# An antibody Fv against a D-alanyl-D-alanine-adding ligase

The target was UDP-N-acetylmuramoyl-tripeptide--D-alanyl-D-alanine ligase from unclassified Candidatus Bipolaricaulota, possibly a single domain of it.

Target sequence: MRRRAVLLGDMLDLGPREGELHREAVSLMVRMGVDVLYAYGPRTSRAWNAVWKGEGMASEELDPLLERIREDLRGAPALLLVKGSRGMALERAVEALRE

Starting heavy (HC) and light (LC) variable domains, each numbered sequentially: VH: DVQLQESGPSLVKPSQTLSLTCSVTGDSVRSRYWSWIRKFPGNRLEYMGFVRYGDFTYYNPSLKSRISITRDTSKNQYYLDLNSVTTEDTATYYCANRAGGYWGQGTLVTVSA VL: DIVLTQSPATLSVTPGNSVSLSCRASQSIGDNLHWYQQKSHESPRLLIKYASKSISGIPSRFSGSGSGTDFTLSINSVETEDFGMYFCQQLVQTLRTFGGGTKLEIK

Modelled complex:
Amino acid sequence: MRRRAVLLGDMLDLGPREGELHREAVSLMVRMGVDVLYAYGPRTSRAWNAVWKGEGMASEELDPLLERIREDLRGAPALLLVKGSRGMALERAVEALRE
Amino acid sequence: DVQLQESGPSLVKPSQTLSLTCSVTGDSVRSRYWSWIRKFPGNRLEYMGFVRYGDFTYYNPSLKSRISITRDTSKNQYYLDLNSVTTEDTATYYCANRAGGYWGQGTLVTVSA
Amino acid sequence: DIVLTQSPATLSVTPGNSVSLSCRASQSIGDNLHWYQQKSHESPRLLIKYASKSISGIPSRFSGSGSGTDFTLSINSVETEDFGMYFCQQLVQTLRTFGGGTKLEIK
């Protein structure tokens, strides 16, 4: 019954292959059997839209994503993995979700 | 059970400030995101903005120079101030939580000379 | 900004028949769409969250479907109390936007 969720933010400064690398990151989430994928930032959102077919949300804005995560994970046990470049300031997301 | 109630004037003159109060019962205004939304004649809905815990605010860019949303946790109320109104601001104003599950009954505000 | 286009603008129906209301987004929003009902002289009421998720207290004749850019609200066997306005709302941006609405009226 434990859902495995990932909040994935943009990987910055990847050069011309950034689109491919983001699609590869989302494809890894598919292969690992992630149940819910949240994409934060324009790069990850494009990859999410192209590759991800499961539950979750993509947004370039953090507040809508946090609102969705709280709604989706309320009332049930879940694991949330947060990953992205330091420049995406995902620490705010972790603090907001711990409340 | 959460309930929201708008209060304020029903008639405001052009160039004045429209000020409305939302009274909240059944939950604390300290938590959640608290929104103002208006409906124009012709049934167009416009999201105006919100205030949330920590007094963080977000305003619709089209209103940003004129709008202020604040809260008073001791009174369990939050407020809308819209400056420099024109007849184009005539609408029914609603307070609501941002998730959309709880709405006030709405208050019609007419802006007229 | 994300524009939501609802169609038809007005839908006339005899009670007992079923209808479908359309909402189209100008760009993909995943399933981040709410449906609201607003009857005359009432405030909006949330009917469906996140395109297809039911809400306790909302009659089961209301259902939602779709993802990406095309969304449908279905009302099975319309009742007289269902007449009024229906709005979609996107939730992917901090600035929420609404569709222009569909008026459901008695035929």

All structures and binding outcomes here are a computer model's predictions, not measurements.

## CDR loops of both chains

Step 1 combined HC R98N, LC S54L and LC V92L, and predicted affinity decreased sharply from that of the starting design, the first reference. HC R98 in CDR-H3 had formed a salt bridge with the target's E67. LC V92 in CDR-L3 had rested against target M57 and hydrogen-bonded to S59 through its backbone, while LC S54 in CDR-L2 had no consistent contact. The model could not place the variant reliably, so no single mutation could be blamed, and all three were dropped.

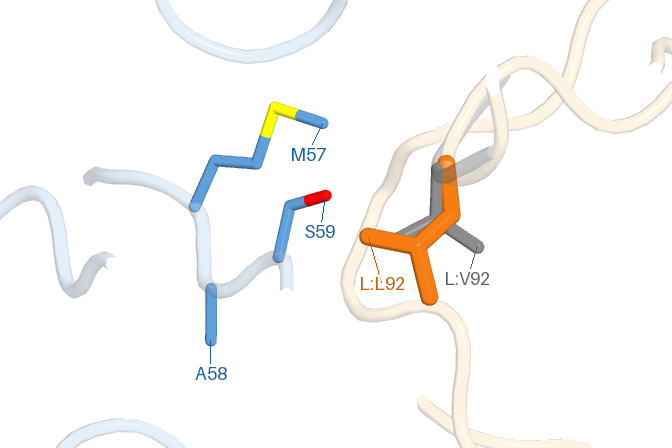
LC V92L beside target M57, A58 and S59, with the variant overlaid on the earlier pose, the old side chain gray, the new one orange and target residues blue. These views use one predicted model apiece and draw its polar contacts as dashes; the text follows the consensus of the predictions, so the two can differ.

Step 2 made HC Y53S in CDR-H2, and predicted affinity increased. The tyrosine had only grazed target R70, A96 and E99, whereas the serine hydrogen-bonded to E99, the last residue of the target sequence. Either that bond or the removal of a bulky, poorly engaged ring could have helped. This variant became the reference.

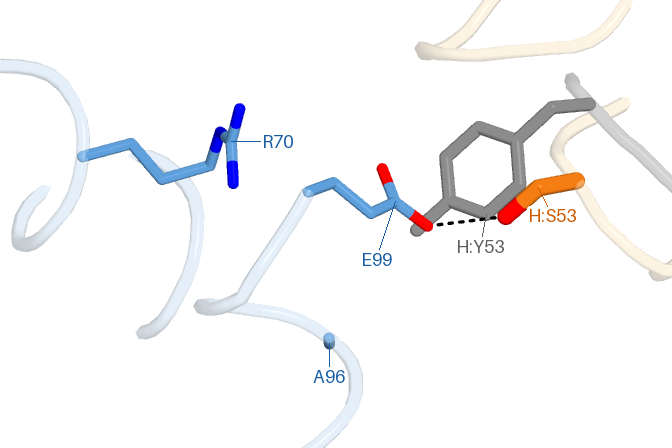
HC Y53S with target R70, A96 and E99.

In step 3, LC Q93K in CDR-L3 left predicted affinity essentially unchanged. Glutamine and lysine both only brushed target E61 and P64, so the added positive charge found no salt bridge despite the nearby glutamate. Elsewhere, LC V92 lost its packing against target M57, and LC K53 lost both a salt bridge to target D72 and an unfavorable approach to R68. The mutation was not kept.

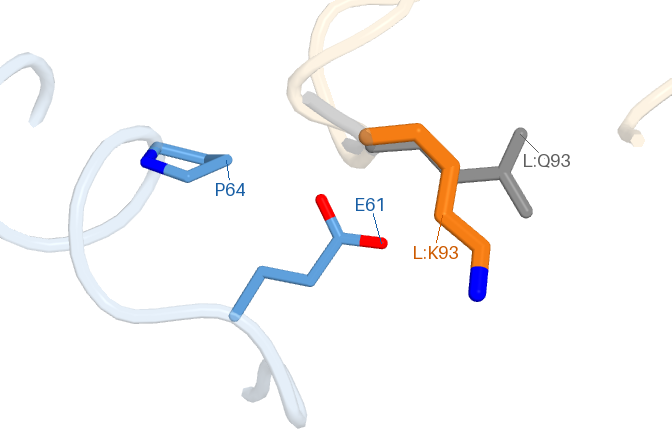
LC Q93K near target E61 and P64.

## Around target D63 and E67

Step 4 brought together HC F56V, HC R98Y and LC L91F; by the model, the variant was about as likely to bind as the reference. HC position 56 in CDR-H2 had no lasting contact with either side chain. HC Y98 exchanged the arginine's salt bridge for packing against the target's helical D63 and E67. In CDR-L3, LC F91 also leaned on E67, where the leucine had only skimmed M57 and P64.

HC S31 gained contact with target E99, but LC Y50 lost contact with E71, and the salt bridges from LC K53 to D72 and LC R96 to E67 disappeared. New packing may have offset lost charge pairs. The reference stayed as it was.

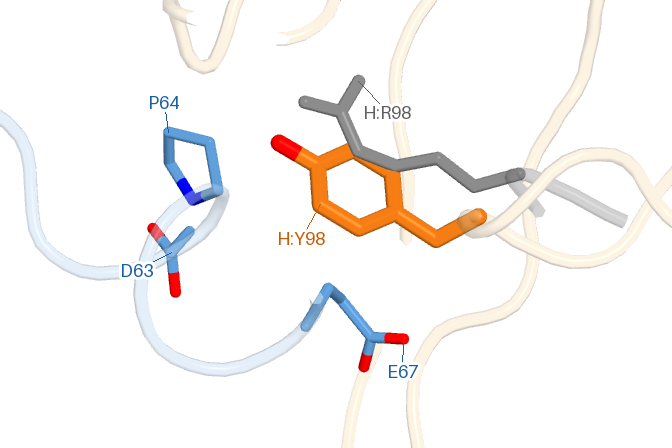
HC R98Y with target D63, P64 and E67.

Step 5 tested HC R98N alone, which increased predicted affinity. The asparagine still lay against target E67, with a hydrogen bond in place of the salt bridge. Because LC R96 already paired with that glutamate, a compact, neutral donor may have fitted better than a second arginine.

The surroundings shifted too: HC F50 settled against target D63, LC K53 switched its salt bridge from D72 to E55, and HC R32 came near the like-charged R74. The variant became the reference, showing that HC R98N was not harmful in itself, despite its part in step 1.

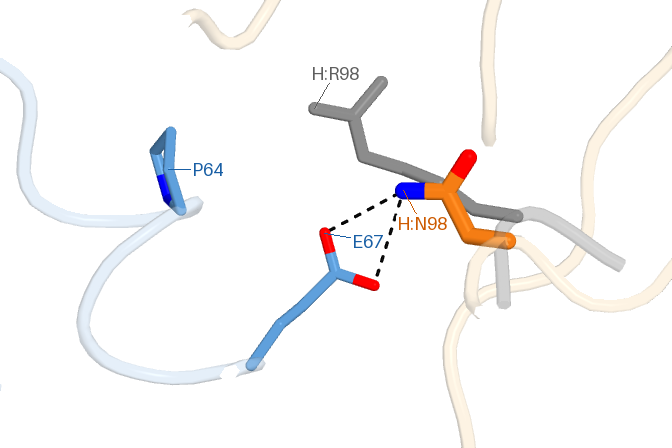
HC R98N with target P64 and E67.

With HC R52L in step 6, predicted affinity fell steeply. This CDR-H2 arginine had sat near the target's like-charged R92 in the starting design, but in the current reference it formed a salt bridge with D63. Leucine made no stable contact. An exposed aspartate offers little to a short hydrocarbon side chain, and losing the charge pair probably explained the drop. The arginine was retained.

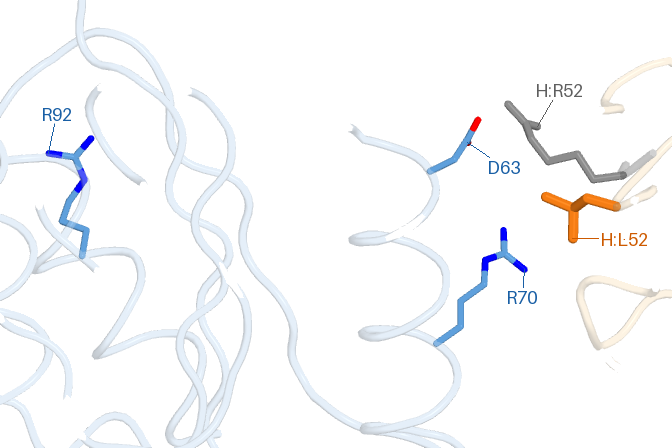
HC R52L with target D63, R70 and R92.

## Along the target helix and at its margin

Step 7, LC Y50Q in CDR-L2, made no appreciable difference to predicted affinity. The tyrosine had lain against target R68; glutamine preserved that contact and added a hydrogen bond to D72. The new bond may merely have compensated for the loss of a broad ring against the arginine. The tyrosine stayed.

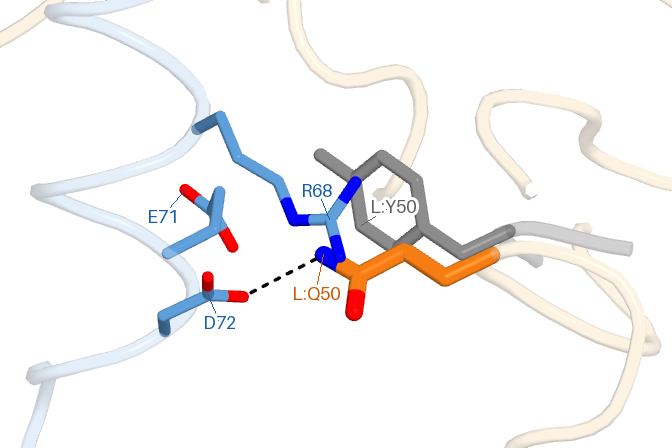
LC Y50Q with target R68, E71 and D72.

LC R96Y followed in step 8, and predicted affinity held level. The CDR-L3 arginine's salt bridge to target E67 gave way to a tyrosine hydrogen bond, with added packing against P64. HC F56 also gained contact with target R92, while LC K53 lost its bridge to E55. As at HC position 98, E67 seemed to accept a neutral donor in place of a charge. The mutation was not carried forward.

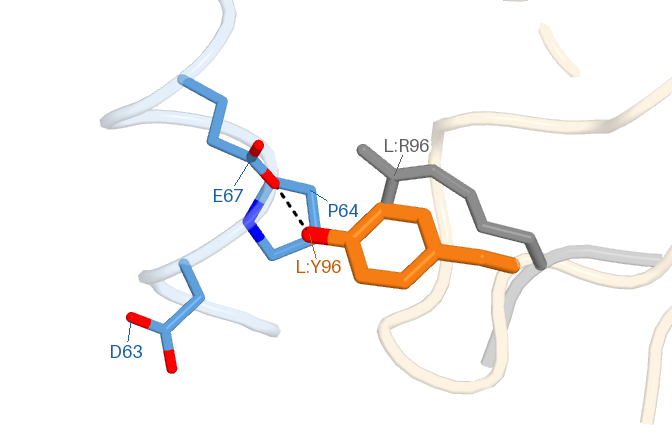
LC R96Y with target D63, P64 and E67.

In step 9, HC S53T left the design about as likely to bind, by the model. Serine had hydrogen-bonded to target E99, but threonine made no persistent contact. Since losing the bond cost so little, the gain in step 2 probably owed more to removing the tyrosine. Serine remained in the reference.

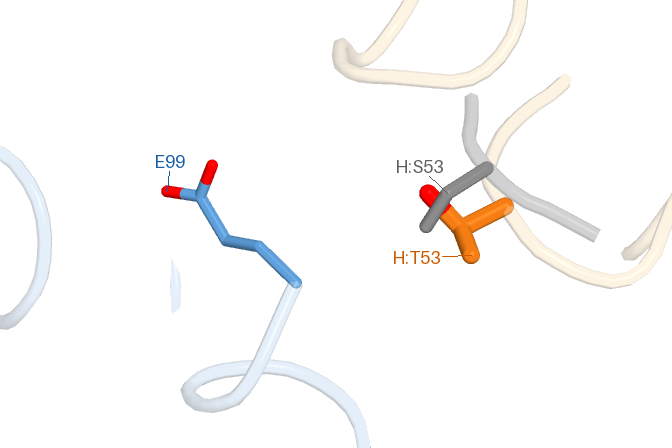
HC S53T near target E99.

Step 10 introduced HC Y33N in CDR-H1, with little effect on predicted affinity. The tyrosine had hydrogen-bonded to target D63 and lain across both D63 and E67. Asparagine gave up that packing and bonded to E67 instead. A polar link to either acid apparently sufficed, and the reference was unchanged.

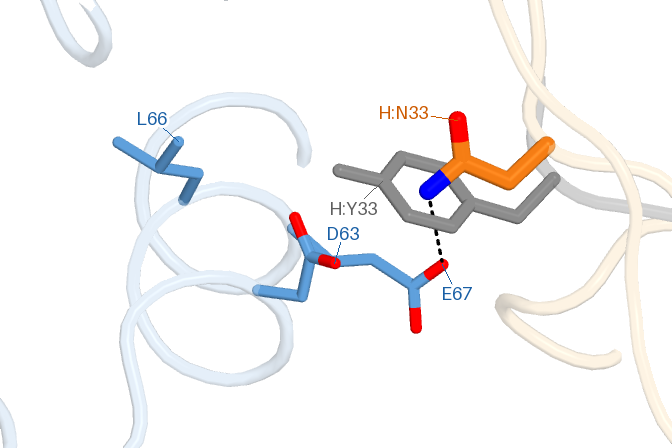
HC Y33N with target D63, L66 and E67.

## CDR-L1 and CDR-L3 near the target's strand

Step 11 made LC D31E, and the model rated the design far less likely to bind. The CDR-L1 aspartate had formed a salt bridge with target R68; with glutamate, no dependable pose emerged. The charge was the same, so the extra methylene may have spoiled the pairing geometry or the loop's shape, though there were no new contacts to confirm this. Aspartate was kept.

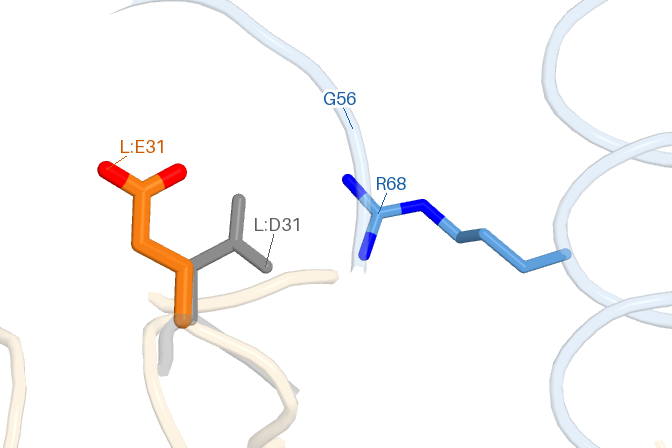
LC D31E near target G56 and R68, with the variant overlaid on the earlier pose.

Next door, LC N32G in step 12 decreased predicted affinity. The asparagine had linked two parts of the target, resting on M57 in the strand and hydrogen-bonding to R68 in the helix. Glycine kept only a glancing contact with R68, and LC K53 came close to the target's like-charged R3. Removing a side chain that did two jobs was the likely cost, and the mutation was discarded.

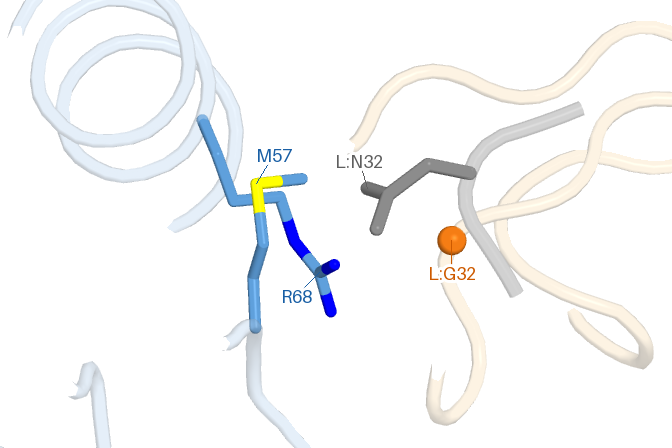
LC N32G with target M57 and R68.

Step 13 combined LC G30N, LC V92L and LC Q93K, and predicted affinity increased. In CDR-L1, the glycine had made no regular contact, whereas the asparagine reached the target's helical W48 and lay against it. The CDR-L3 contacts remained faint before and after: LC position 92 near target M57, A58, S59 and P64, and LC position 93 near E61 and P64.

The tryptophan contact was a plausible source of the gain, especially as LC Q93K alone had been neutral in step 3, but no variant isolated LC G30N. All three mutations entered the reference.

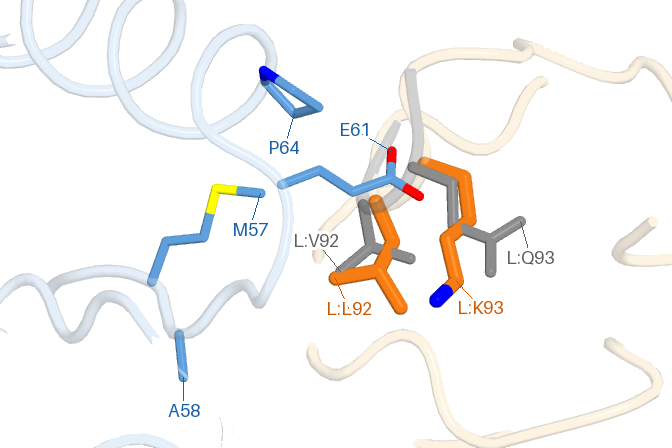
LC V92L and LC Q93K with target M57, A58, E61 and P64.

## Heavy-chain contacts with target R70 and D63

Predicted affinity hardly moved with HC S31N in step 14. The CDR-H1 serine had only brushed target R70, while the asparagine made hydrogen bonds involving backbone atoms with R70 and R74. Such bonds may have done little more than replace bonds to water. The mutation was not adopted.

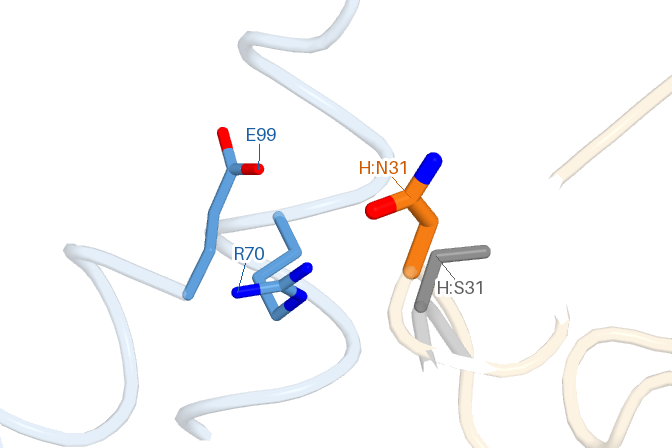
HC S31N with target R70 and E99.

Step 15 added a hydroxyl in CDR-H2 through HC F50Y, and predicted affinity stayed about the same. The ring still lay against target D63 and now hydrogen-bonded to it. HC Y33 shifted its own bond to the backbone of D63, HC R52 gained packing there, and LC N30 traded its contact with target W48 for a hydrogen bond to N49. The interactions seemed to be redistributed with no net benefit, so phenylalanine stayed.

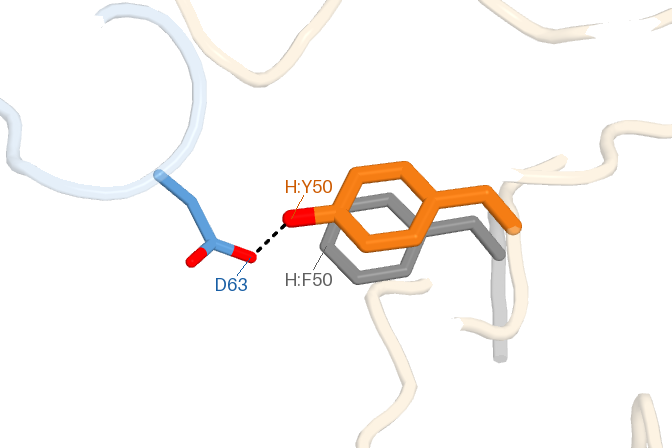
HC F50Y with target D63.

## The resulting interface

The best design was the reference from step 13, carrying HC Y53S, HC R98N, LC G30N, LC V92L and LC Q93K. Its interface was modelled with confidence, and its predicted affinity was far above that of the starting design.

Final sequences: VH: DVQLQESGPSLVKPSQTLSLTCSVTGDSVRSRYWSWIRKFPGNRLEYMGFVRSGDFTYYNPSLKSRISITRDTSKNQYYLDLNSVTTEDTATYYCANNAGGYWGQGTLVTVSA VL: DIVLTQSPATLSVTPGNSVSLSCRASQSINDNLHWYQQKSHESPRLLIKYASKSISGIPSRFSGSGSGTDFTLSINSVETEDFGMYFCQQLLKTLRTFGGGTKLEIK

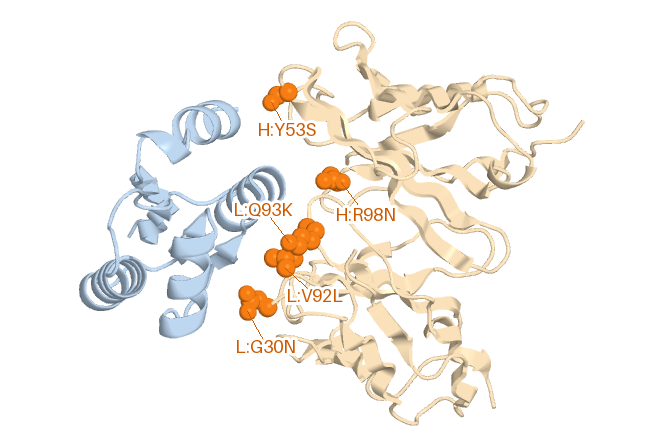
The final complex, with the target pale blue, the binder pale orange and side chains that differ from the start as orange spheres.

The predictions favored a binder that gripped the target helix at D63, E67 and R68. D63 called for the positive charge of HC R52, supported by HC Y33 and HC F50. E67 suited hydrogen-bond donors: the compact HC N98, the backbone of HC A99, and arginine or tyrosine at LC position 96. R68 was best met by aspartate at LC position 31 and asparagine at LC position 32, which also covered target M57, with tyrosine or glutamine at LC position 50.

Around this core, LC T94 hydrogen-bonded to target E61 and rested on P64, LC K53 paired with E55, and LC N30 reached W48. A small polar residue was preferred over tyrosine at HC position 53. The changes to avoid were swapping HC R52 for a hydrophobic residue, lengthening LC D31 and removing the side chain of LC N32. Extra hydrogen bonds alone did not reliably raise predicted affinity.